# Nanobody mutations against a bacterial outer membrane lipoprotein-sorting protein

Target sequence: MGRAGLFFAVLLCLAPAVRAARQESSSEVKTLLDKVDRLYRSDRSWAQIQMEVITPDWRRTLLMDCWTEGLGKTFIRVLSPARDAGAATLRNGSEMWNYFPKINKVMKVPPSMMMGAWMGSDFTNDDLVKESTLINDYYGEFFVPAAPDAALHYLRLKPRQETISLWGAIELVIRRSDLLPVREDYYDEKGRLQRTMEFTDTAEMGGRTMPRVMKMVPLSKAGHSTVIRYLDARFDEALPGDTFTLRNLQRAKTNK

Starting nanobody, numbered sequentially along the chain: QVQLVESGGGLVQAGGSLRLSCAASGFTYTGGLRRWYRQAPGKEREWVAAIAGRFGDTYYADSVKGRFTISRDNAKNTVYLQMNSLKPEDTAVYYCNVPDPFGPGGGREYWGQGTQVTVSA

Folding the sequences together gives this model.
Amino acid sequence: MGRAGLFFAVLLCLAPAVRAARQESSSEVKTLLDKVDRLYRSDRSWAQIQMEVITPDWRRTLLMDCWTEGLGKTFIRVLSPARDAGAATLRNGSEMWNYFPKINKVMKVPPSMMMGAWMGSDFTNDDLVKESTLINDYYGEFFVPAAPDAALHYLRLKPRQETISLWGAIELVIRRSDLLPVREDYYDEKGRLQRTMEFTDTAEMGGRTMPRVMKMVPLSKAGHSTVIRYLDARFDEALPGDTFTLRNLQRAKTNK
Amino acid sequence: QVQLVESGGGLVQAGGSLRLSCAASGFTYTGGLRRWYRQAPGKEREWVAAIAGRFGDTYYADSVKGRFTISRDNAKNTVYLQMNSLKPEDTAVYYCNVPDPFGPGGGREYWGQGTQVTVSA
Repeated sequence: MGRAGLFFAVLLCLAPAVRAARQESSSEVKTLLDKVDRLYRSDRSWAQIQMEVITPDWRRTLLMDCWTEGLGKTFIRVLSPARDAGAATLRNGSEMWNYFPKINKVMKVPPSMMMGAWMGSDFTNDDLVKESTLINDYYGEFFVPAAPDAALHYLRLKPRQETISLWGAIELVIRRSDLLPVREDYYDEKGRLQRTMEFTDTAEMGGRTMPRVMKMVPLSKAGHSTVIRYLDARFDEALPGDTFTLRNLQRAKTNK
Repeated sequence: QVQLVESGGGLVQAGGSLRLSCAASGFTYTGGLRRWYRQAPGKEREWVAAIAGRFGDTYYADSVKGRFTISRDNAKNTVYLQMNSLKPEDTAVYYCNVPDPFGPGGGREYWGQGTQVTVSA
């Protein structure tokens, strides 16, 4: 009894509680996520975009300039149509402000409104302020869908335990030939599909091959969609030093 | 130094056509936004048409859709406005506009001097 008890106690002492290692995606999955994370982003960027917001009752098309620096700074200004021109969004870290030219007001977006629509689109304010990346904030693995296409990769992404996310899962579809995204499906924490994003119209911009069209469709709102079309993009070019400021946000239309 | 020079304005009878040109110098973006505006006497300047992006997406004010066509020649750094089926209400000074997204404040705009278009009844 003493030898078996001592051996058993020694064996239990030599097998201490193993700390749960952070679950890591495979090297191949990490490579794919890093490429997707960097596709529309760099240390500095500019893009000219068209955003079309479609509902059963109305449709609105905005032409905008978008500037970014790192993960933390975004500035977006509407160029047209005339009735919306000068409307702007400044994001700095987790803070976000909108400028409304018709009333000449800057309004900070309160935390309680982060799930609200950005400029009436199917994108939320939270979509603009998150400093998240797929590679850092999600664990991903390949999966086999009901109707697999041999030309595609299928990745299921789950938020890491330390990640605060709206999404319980993201399913990412990537074309094997060029490693470009084709589709992202967003599921809530209860596994219900909430929105889809499709990537189309691959083109060369700013020295990159990238999808120029992104269509966001919320499943809870029949007939609603938002279509982003990249009209041009530049990466790693110098930006004006005053780009990401509250002063720039309030800048009235110049050049009468 | 960026300069914009409009040409092609003139006097034309209703139902006629004109082609405006805007030659840019010192500006090298082929994907840059190029716009036409007009200002009639006693009225505010109004947007007419735009061509944007490296693939030449086009946009028109409702008042000119189907009658006006914006186009460009990137090799000549020139933008055009073909104006067909002209009406007396199209009478205005027409201005070329080019925003520079890399200018101070995330956008300096350049304007030409304008070219007069007069449409007689």

All structures and changes in binding here came from computation, not measurement.

## Y59L

Y59L, in CDR2, ranked worse than the starting template. The nanobody's Tyr59 had hydrogen-bonded to and packed against target Gln50. Leucine, shorter and without a hydroxyl, only grazed it, which probably explained the decline.

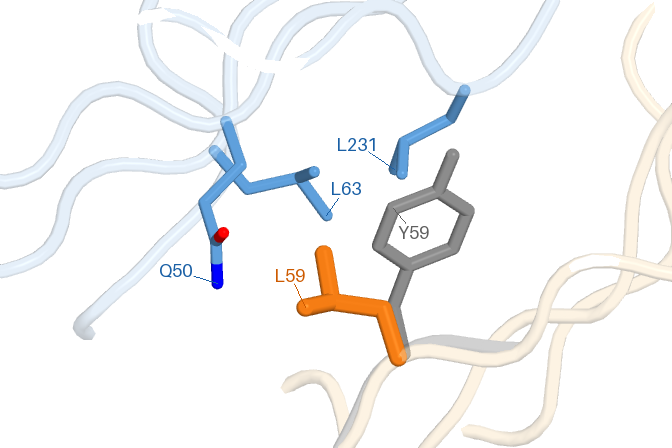
Y59L near target Gln50, Leu63 and Leu231, with the old binder overlaid on the new pose (old side chain gray, new orange, target blue). Only one of the repeated predictions is pictured each time, with dashes for its possible hydrogen bonds; some don't hold up in repeat predictions, and the text doesn't count them.

## A52R

With A52R in CDR2, the modelled interface deteriorated sharply. The nanobody's Ala52 had rested against target Leu63, and the variant had no reliable pose. A long, charged side chain probably could not fit that nonpolar spot.

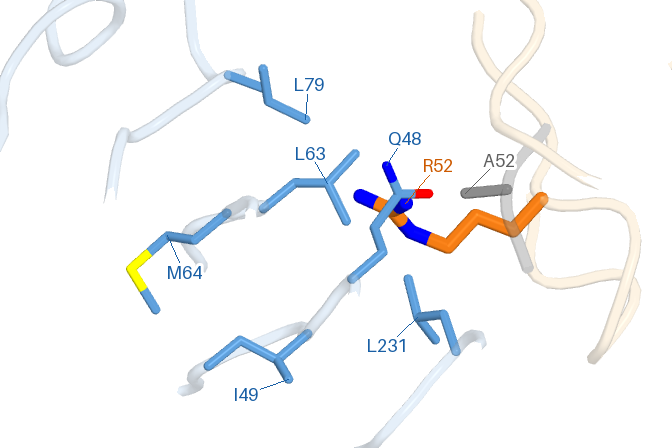
A52R overlaid on the template's pose, near target Gln48, Leu63 and Leu79.

## L33I/E109Y

L33I/E109Y was predicted to bind far more weakly and could not be placed confidently. CDR1 Leu33 had packed against target Leu63 and Leu79, while CDR3 Glu109 was peripheral. Isoleucine's different branching may have spoiled that packing, but neither mutation was tested alone.

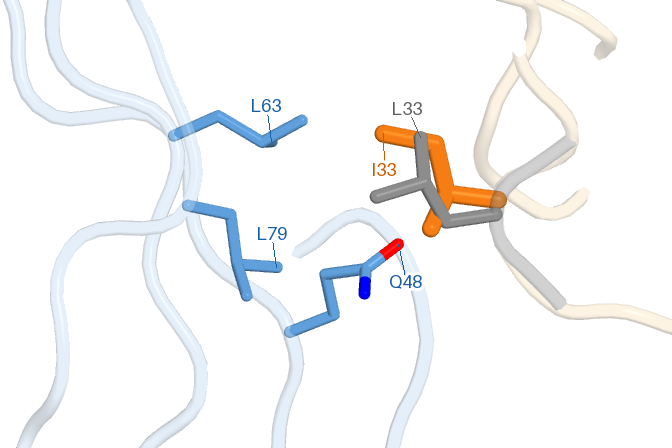
L33I overlaid on the template's pose, near target Gln48, Leu63 and Leu79.

## P99V

P99V, in CDR3, ranked better and became the template. Proline had made no lasting contact, and valine only brushed target Asp65 and Leu79. The nanobody's Gly53 gained a backbone hydrogen bond to target Gln48, while its Gly105 lost one to target Arg77. These contacts did not clearly explain the gain.

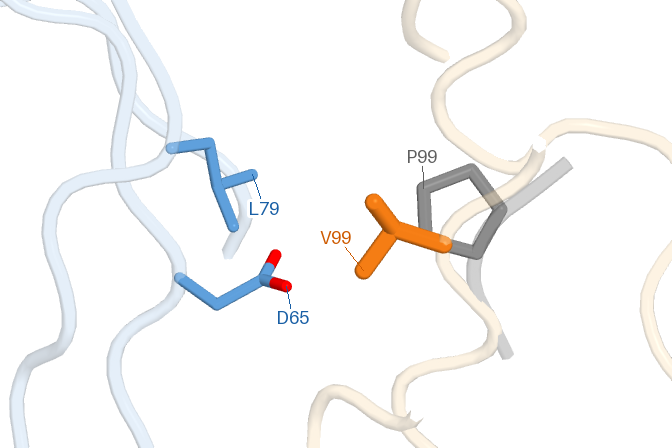
P99V beside target Asp65 and Leu79.

## R35S/G53A/F102Y

R35S/G53A/F102Y left the ranking essentially unchanged, so the template stayed. CDR1 Ser35 and CDR2 Ala53 lost their predecessors' hydrogen bonds to target Leu79 and Gln48, respectively. CDR3 Tyr102 kept phenylalanine's packing on target Trp46, Arg234 and Leu239, adding Glu237 and Ala238. Gains and losses may have cancelled.

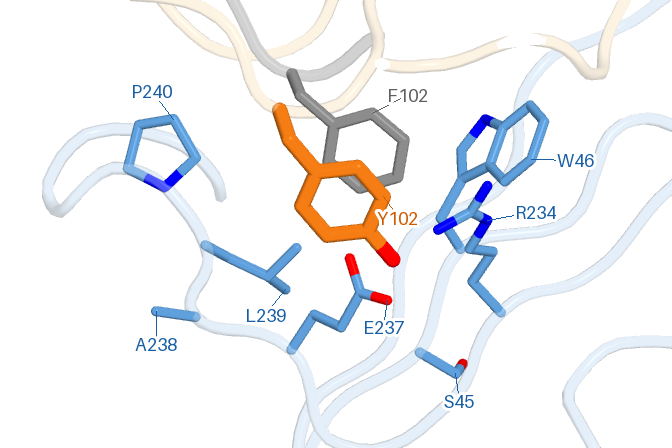
F102Y among target Trp46, Arg234, Glu237, Ala238 and Leu239.

## A52E/G105S/G107T

A52E/G105S/G107T was predicted to destabilize the complex severely, and no dependable pose emerged. The backbone of CDR3 Gly105 had hydrogen-bonded to target Asp242 and Asn248, while the nanobody's Ala52 and Gly107 made only light contact. Another charge near target Leu63, or reduced loop flexibility, could have been responsible.

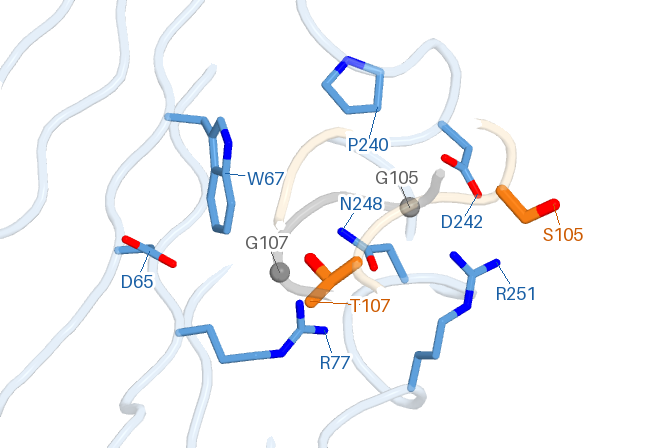
G105S and G107T overlaid on the template's pose, near target Trp67, Asp242 and Asn248.

## R54A/F102G/G105S

R54A/F102G/G105S ranked far worse, with no trustworthy pose. CDR2 Arg54 had hydrogen-bonded to the backbone of target Glu204 and packed against Met205 and Asp232. Removing its long side chain along with the nanobody's Phe102 ring plausibly weakened two anchors, though Ser105 may also have contributed.

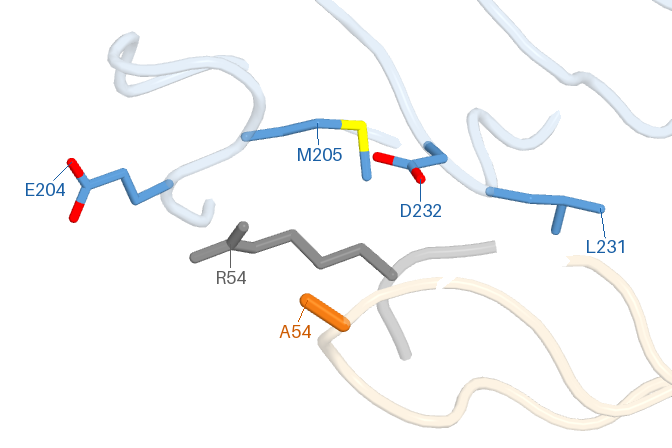
R54A near target Glu204, Met205, Leu231 and Asp232.

## Y59F/G103Y/G105A

The modelled interface deteriorated with Y59F/G103Y/G105A. The nanobody's Phe59 packed against target Gln50 but, like leucine earlier, could not hydrogen-bond to it. In CDR3, Tyr103 found no steady partner, and Ala105 traded glycine's backbone bonds for one to target Arg251, plus packing on Pro240 and Asp242. The missing hydroxyl was one plausible cause.

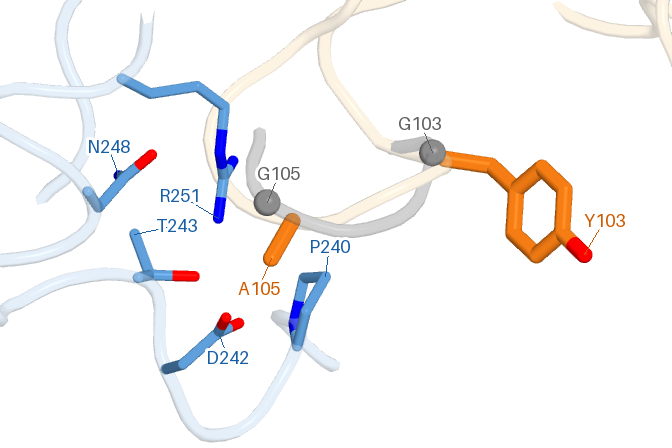
G105A and G103Y near target Pro240, Asp242, Asn248 and Arg251.

## G32F/V99R/G105R

G32F/V99R/G105R was predicted to bind more tightly and became the template. CDR3 Arg99 went beyond valine's glancing contact, forming a salt bridge with target Asp65 and packing against Leu79. The nanobody's Arg105 kept the backbone bond to target Asp242, lost that to Asn248, and lay against Arg251 despite their like charges. CDR1 Phe32 only skimmed target Arg234. The salt bridge was an attractive explanation, but no variant isolated it.

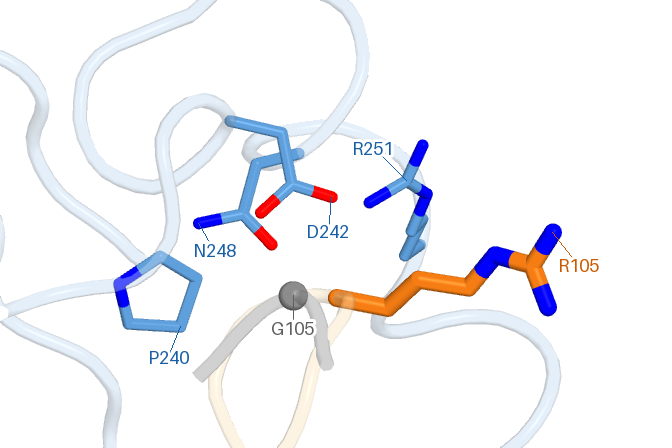
G105R near target Pro240, Asp242, Asn248 and Arg251.

## G53Y/R99F/F102N

G53Y/R99F/F102N ranked far below the new template and yielded no convincing pose. In the nanobody, Phe99 could not pair with target Asp65, polar Asn102 replaced the ring against target Trp46 and Leu239, and Tyr53 added bulk near target Gln48. Any of these might have been costly.

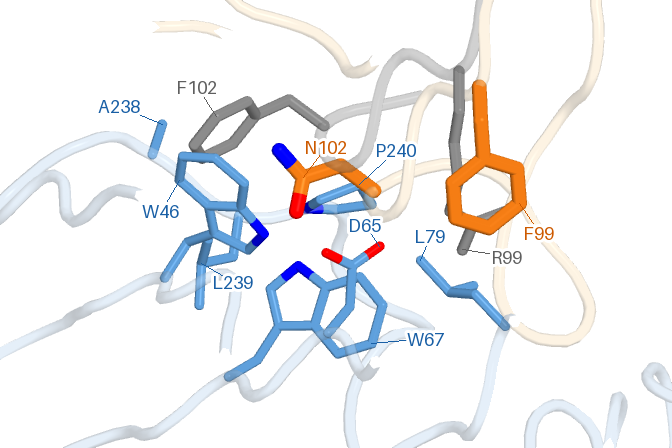
F102N and R99F overlaid on the template's pose, near target Trp46, Asp65, Leu79 and Leu239.

## Y29R/P101E

Y29R/P101E was predicted to weaken binding greatly, leaving the pose uncertain. CDR1 Tyr29 had hydrogen-bonded to target Asp232 and packed against Arg234, while CDR3 Pro101 had nestled against target Trp46 and Trp67. Arginine beside a positive charge, or glutamate in place of proline's snug ring, was probably a poor match.

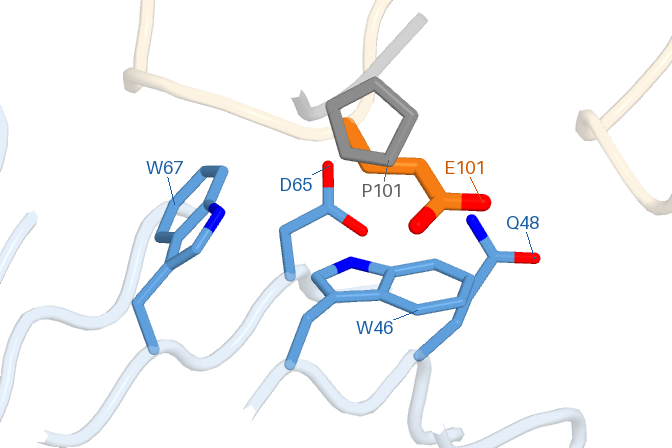
P101E overlaid on the template's pose, near target Trp46, Asp65 and Trp67.

## Y29W/G106S

Y29W/G106S made no appreciable difference to predicted binding and was not kept. The nanobody's Trp29 lost tyrosine's hold on target Asp232 and hardly reached Arg234. In CDR3, Gly106 had offered only a backbone bond to target Asn248, whereas serine packed against Trp67 and hydrogen-bonded to Arg77 and Asn248, perhaps compensating.

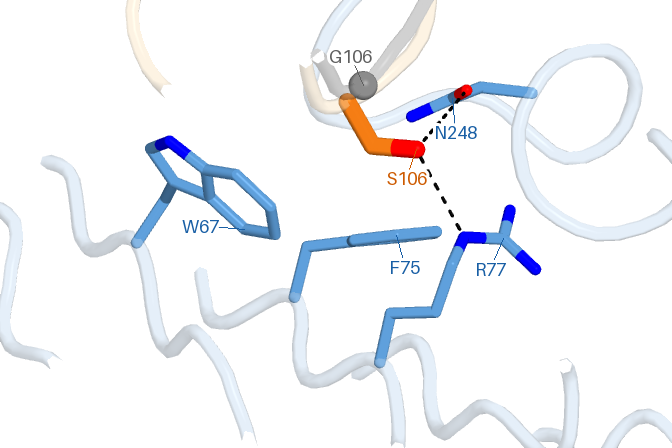
G106S among target Trp67, Arg77 and Asn248.

## G106W

G106W ranked far worse. The tryptophan made extensive contact with target Asp242, Arg247, Asn248 and Arg251, but the nanobody's Pro101 and Arg54 lost their backbone bonds to target Trp67 and Asp232, respectively. The large ring may have displaced the binder from a better fit.

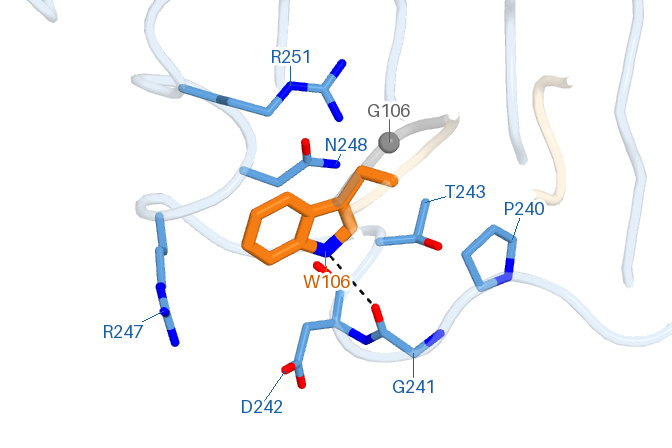
G106W among target Asp242, Arg247, Asn248 and Arg251.

## R54A/P101M/G106Y

For R54A/P101M/G106Y, the modelled interface deteriorated drastically and no pose was credible. The nanobody lost the arginine reaching target Glu204 and the proline against target Trp46 and Trp67, while again gaining a large ring at 106. Their separate effects remained unresolved.

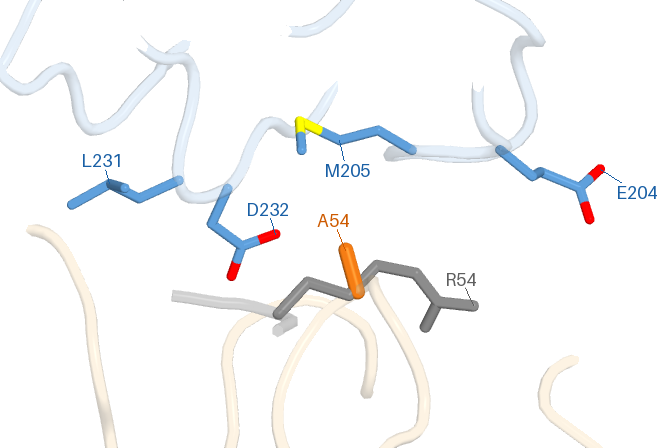
R54A beside target Glu204, Met205, Leu231 and Asp232.

## F32E/R54K/G106Q

F32E/R54K/G106Q was predicted to destabilize the complex. The nanobody's Lys54 kept the bonds to target Glu204 and Leu231 but left Met205. Its Gln106 hydrogen-bonded to target Asp242, Thr243, Asn248 and Arg251. In CDR1, however, Glu32 made no stable contact and Tyr29 lost its hold on target Asp232 and Arg234, possibly outweighing those gains.

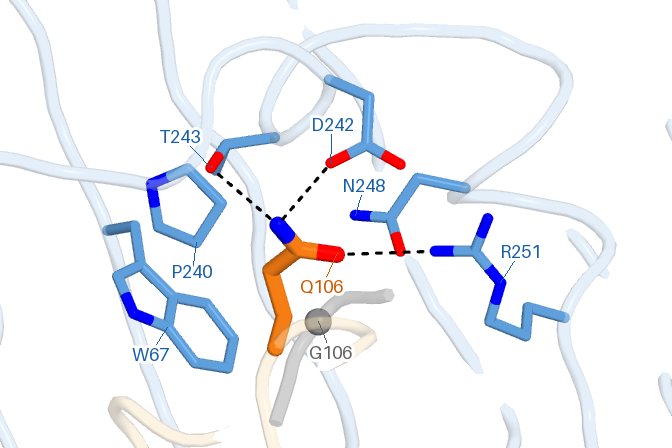
G106Q among target Trp67, Asp242, Thr243, Asn248 and Arg251.

## G106A/R108E

G106A/R108E improved the modelled interface and was kept. CDR3 Ala106 packed against target Trp67, Pro240 and Thr243, with its backbone bonding to Arg251 instead of Asn248. The nanobody's Glu108 lightly touched target Arg251, where arginine had had no steady partner. A well-fitting methyl group, a more compatible charge, or both may have helped.

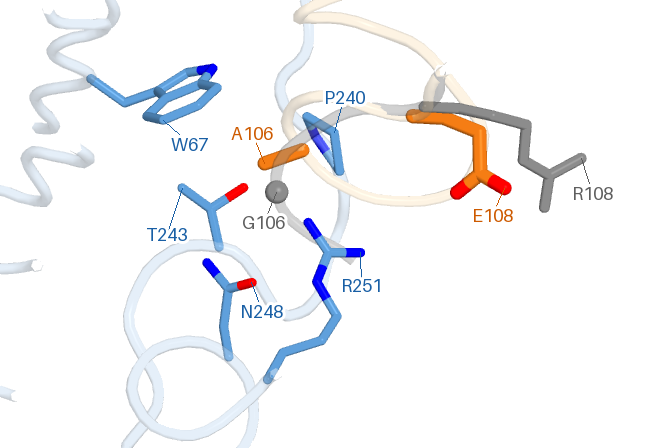
G106A and R108E near target Trp67, Pro240, Thr243 and Arg251.

## The resulting design

The best design carried G32F/P99R/G105R/G106A/R108E. It ranked far better than the start, and its predicted interface was confident.

Final sequence: QVQLVESGGGLVQAGGSLRLSCAASGFTYTGFLRRWYRQAPGKEREWVAAIAGRFGDTYYADSVKGRFTISRDNAKNTVYLQMNSLKPEDTAVYYCNVRDPFGPRAGEEYWGQGTQVTVSA

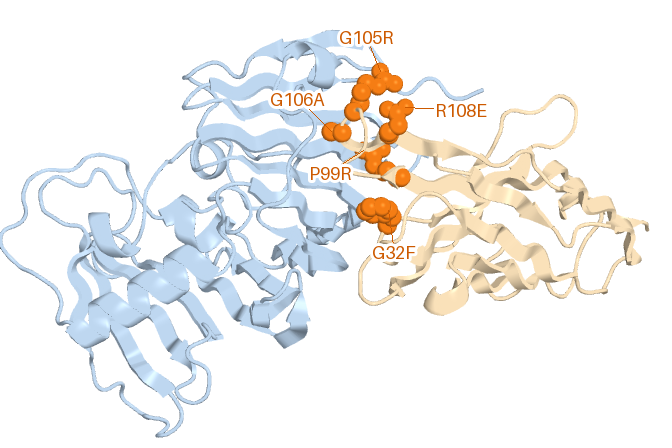
The final complex, with the target pale blue, the binder pale orange and side chains that differ from the start as orange spheres.

## What the predictions favored

In CDR1 and CDR2, the predictions favored keeping the original contacts: binder Tyr29 at target Asp232 and Arg234, Leu33 at target Leu63, and the long Arg54 at target Glu204 and Met205. Binder Tyr59 appeared to need its hydroxyl for target Gln50. Binder Phe55 and Asp57, never mutated, supplied packing and a salt bridge at target Arg212.

In CDR3, they favored arginine at 99 opposite target Asp65, proline at 101 against target Trp46 and Trp67, and an aromatic ring at 102 against target Trp46 and Leu239. A small residue suited binder position 106, with Arg105 and Glu108 accommodated near target Arg251. Many of these preferences rested on combined mutations and remained tentative.

The clearest things to avoid, each tested alone, were arginine at binder position 52, leucine at 59 and tryptophan at 106. Extra contacts at one position did not ensure better predicted binding when established contacts elsewhere gave way.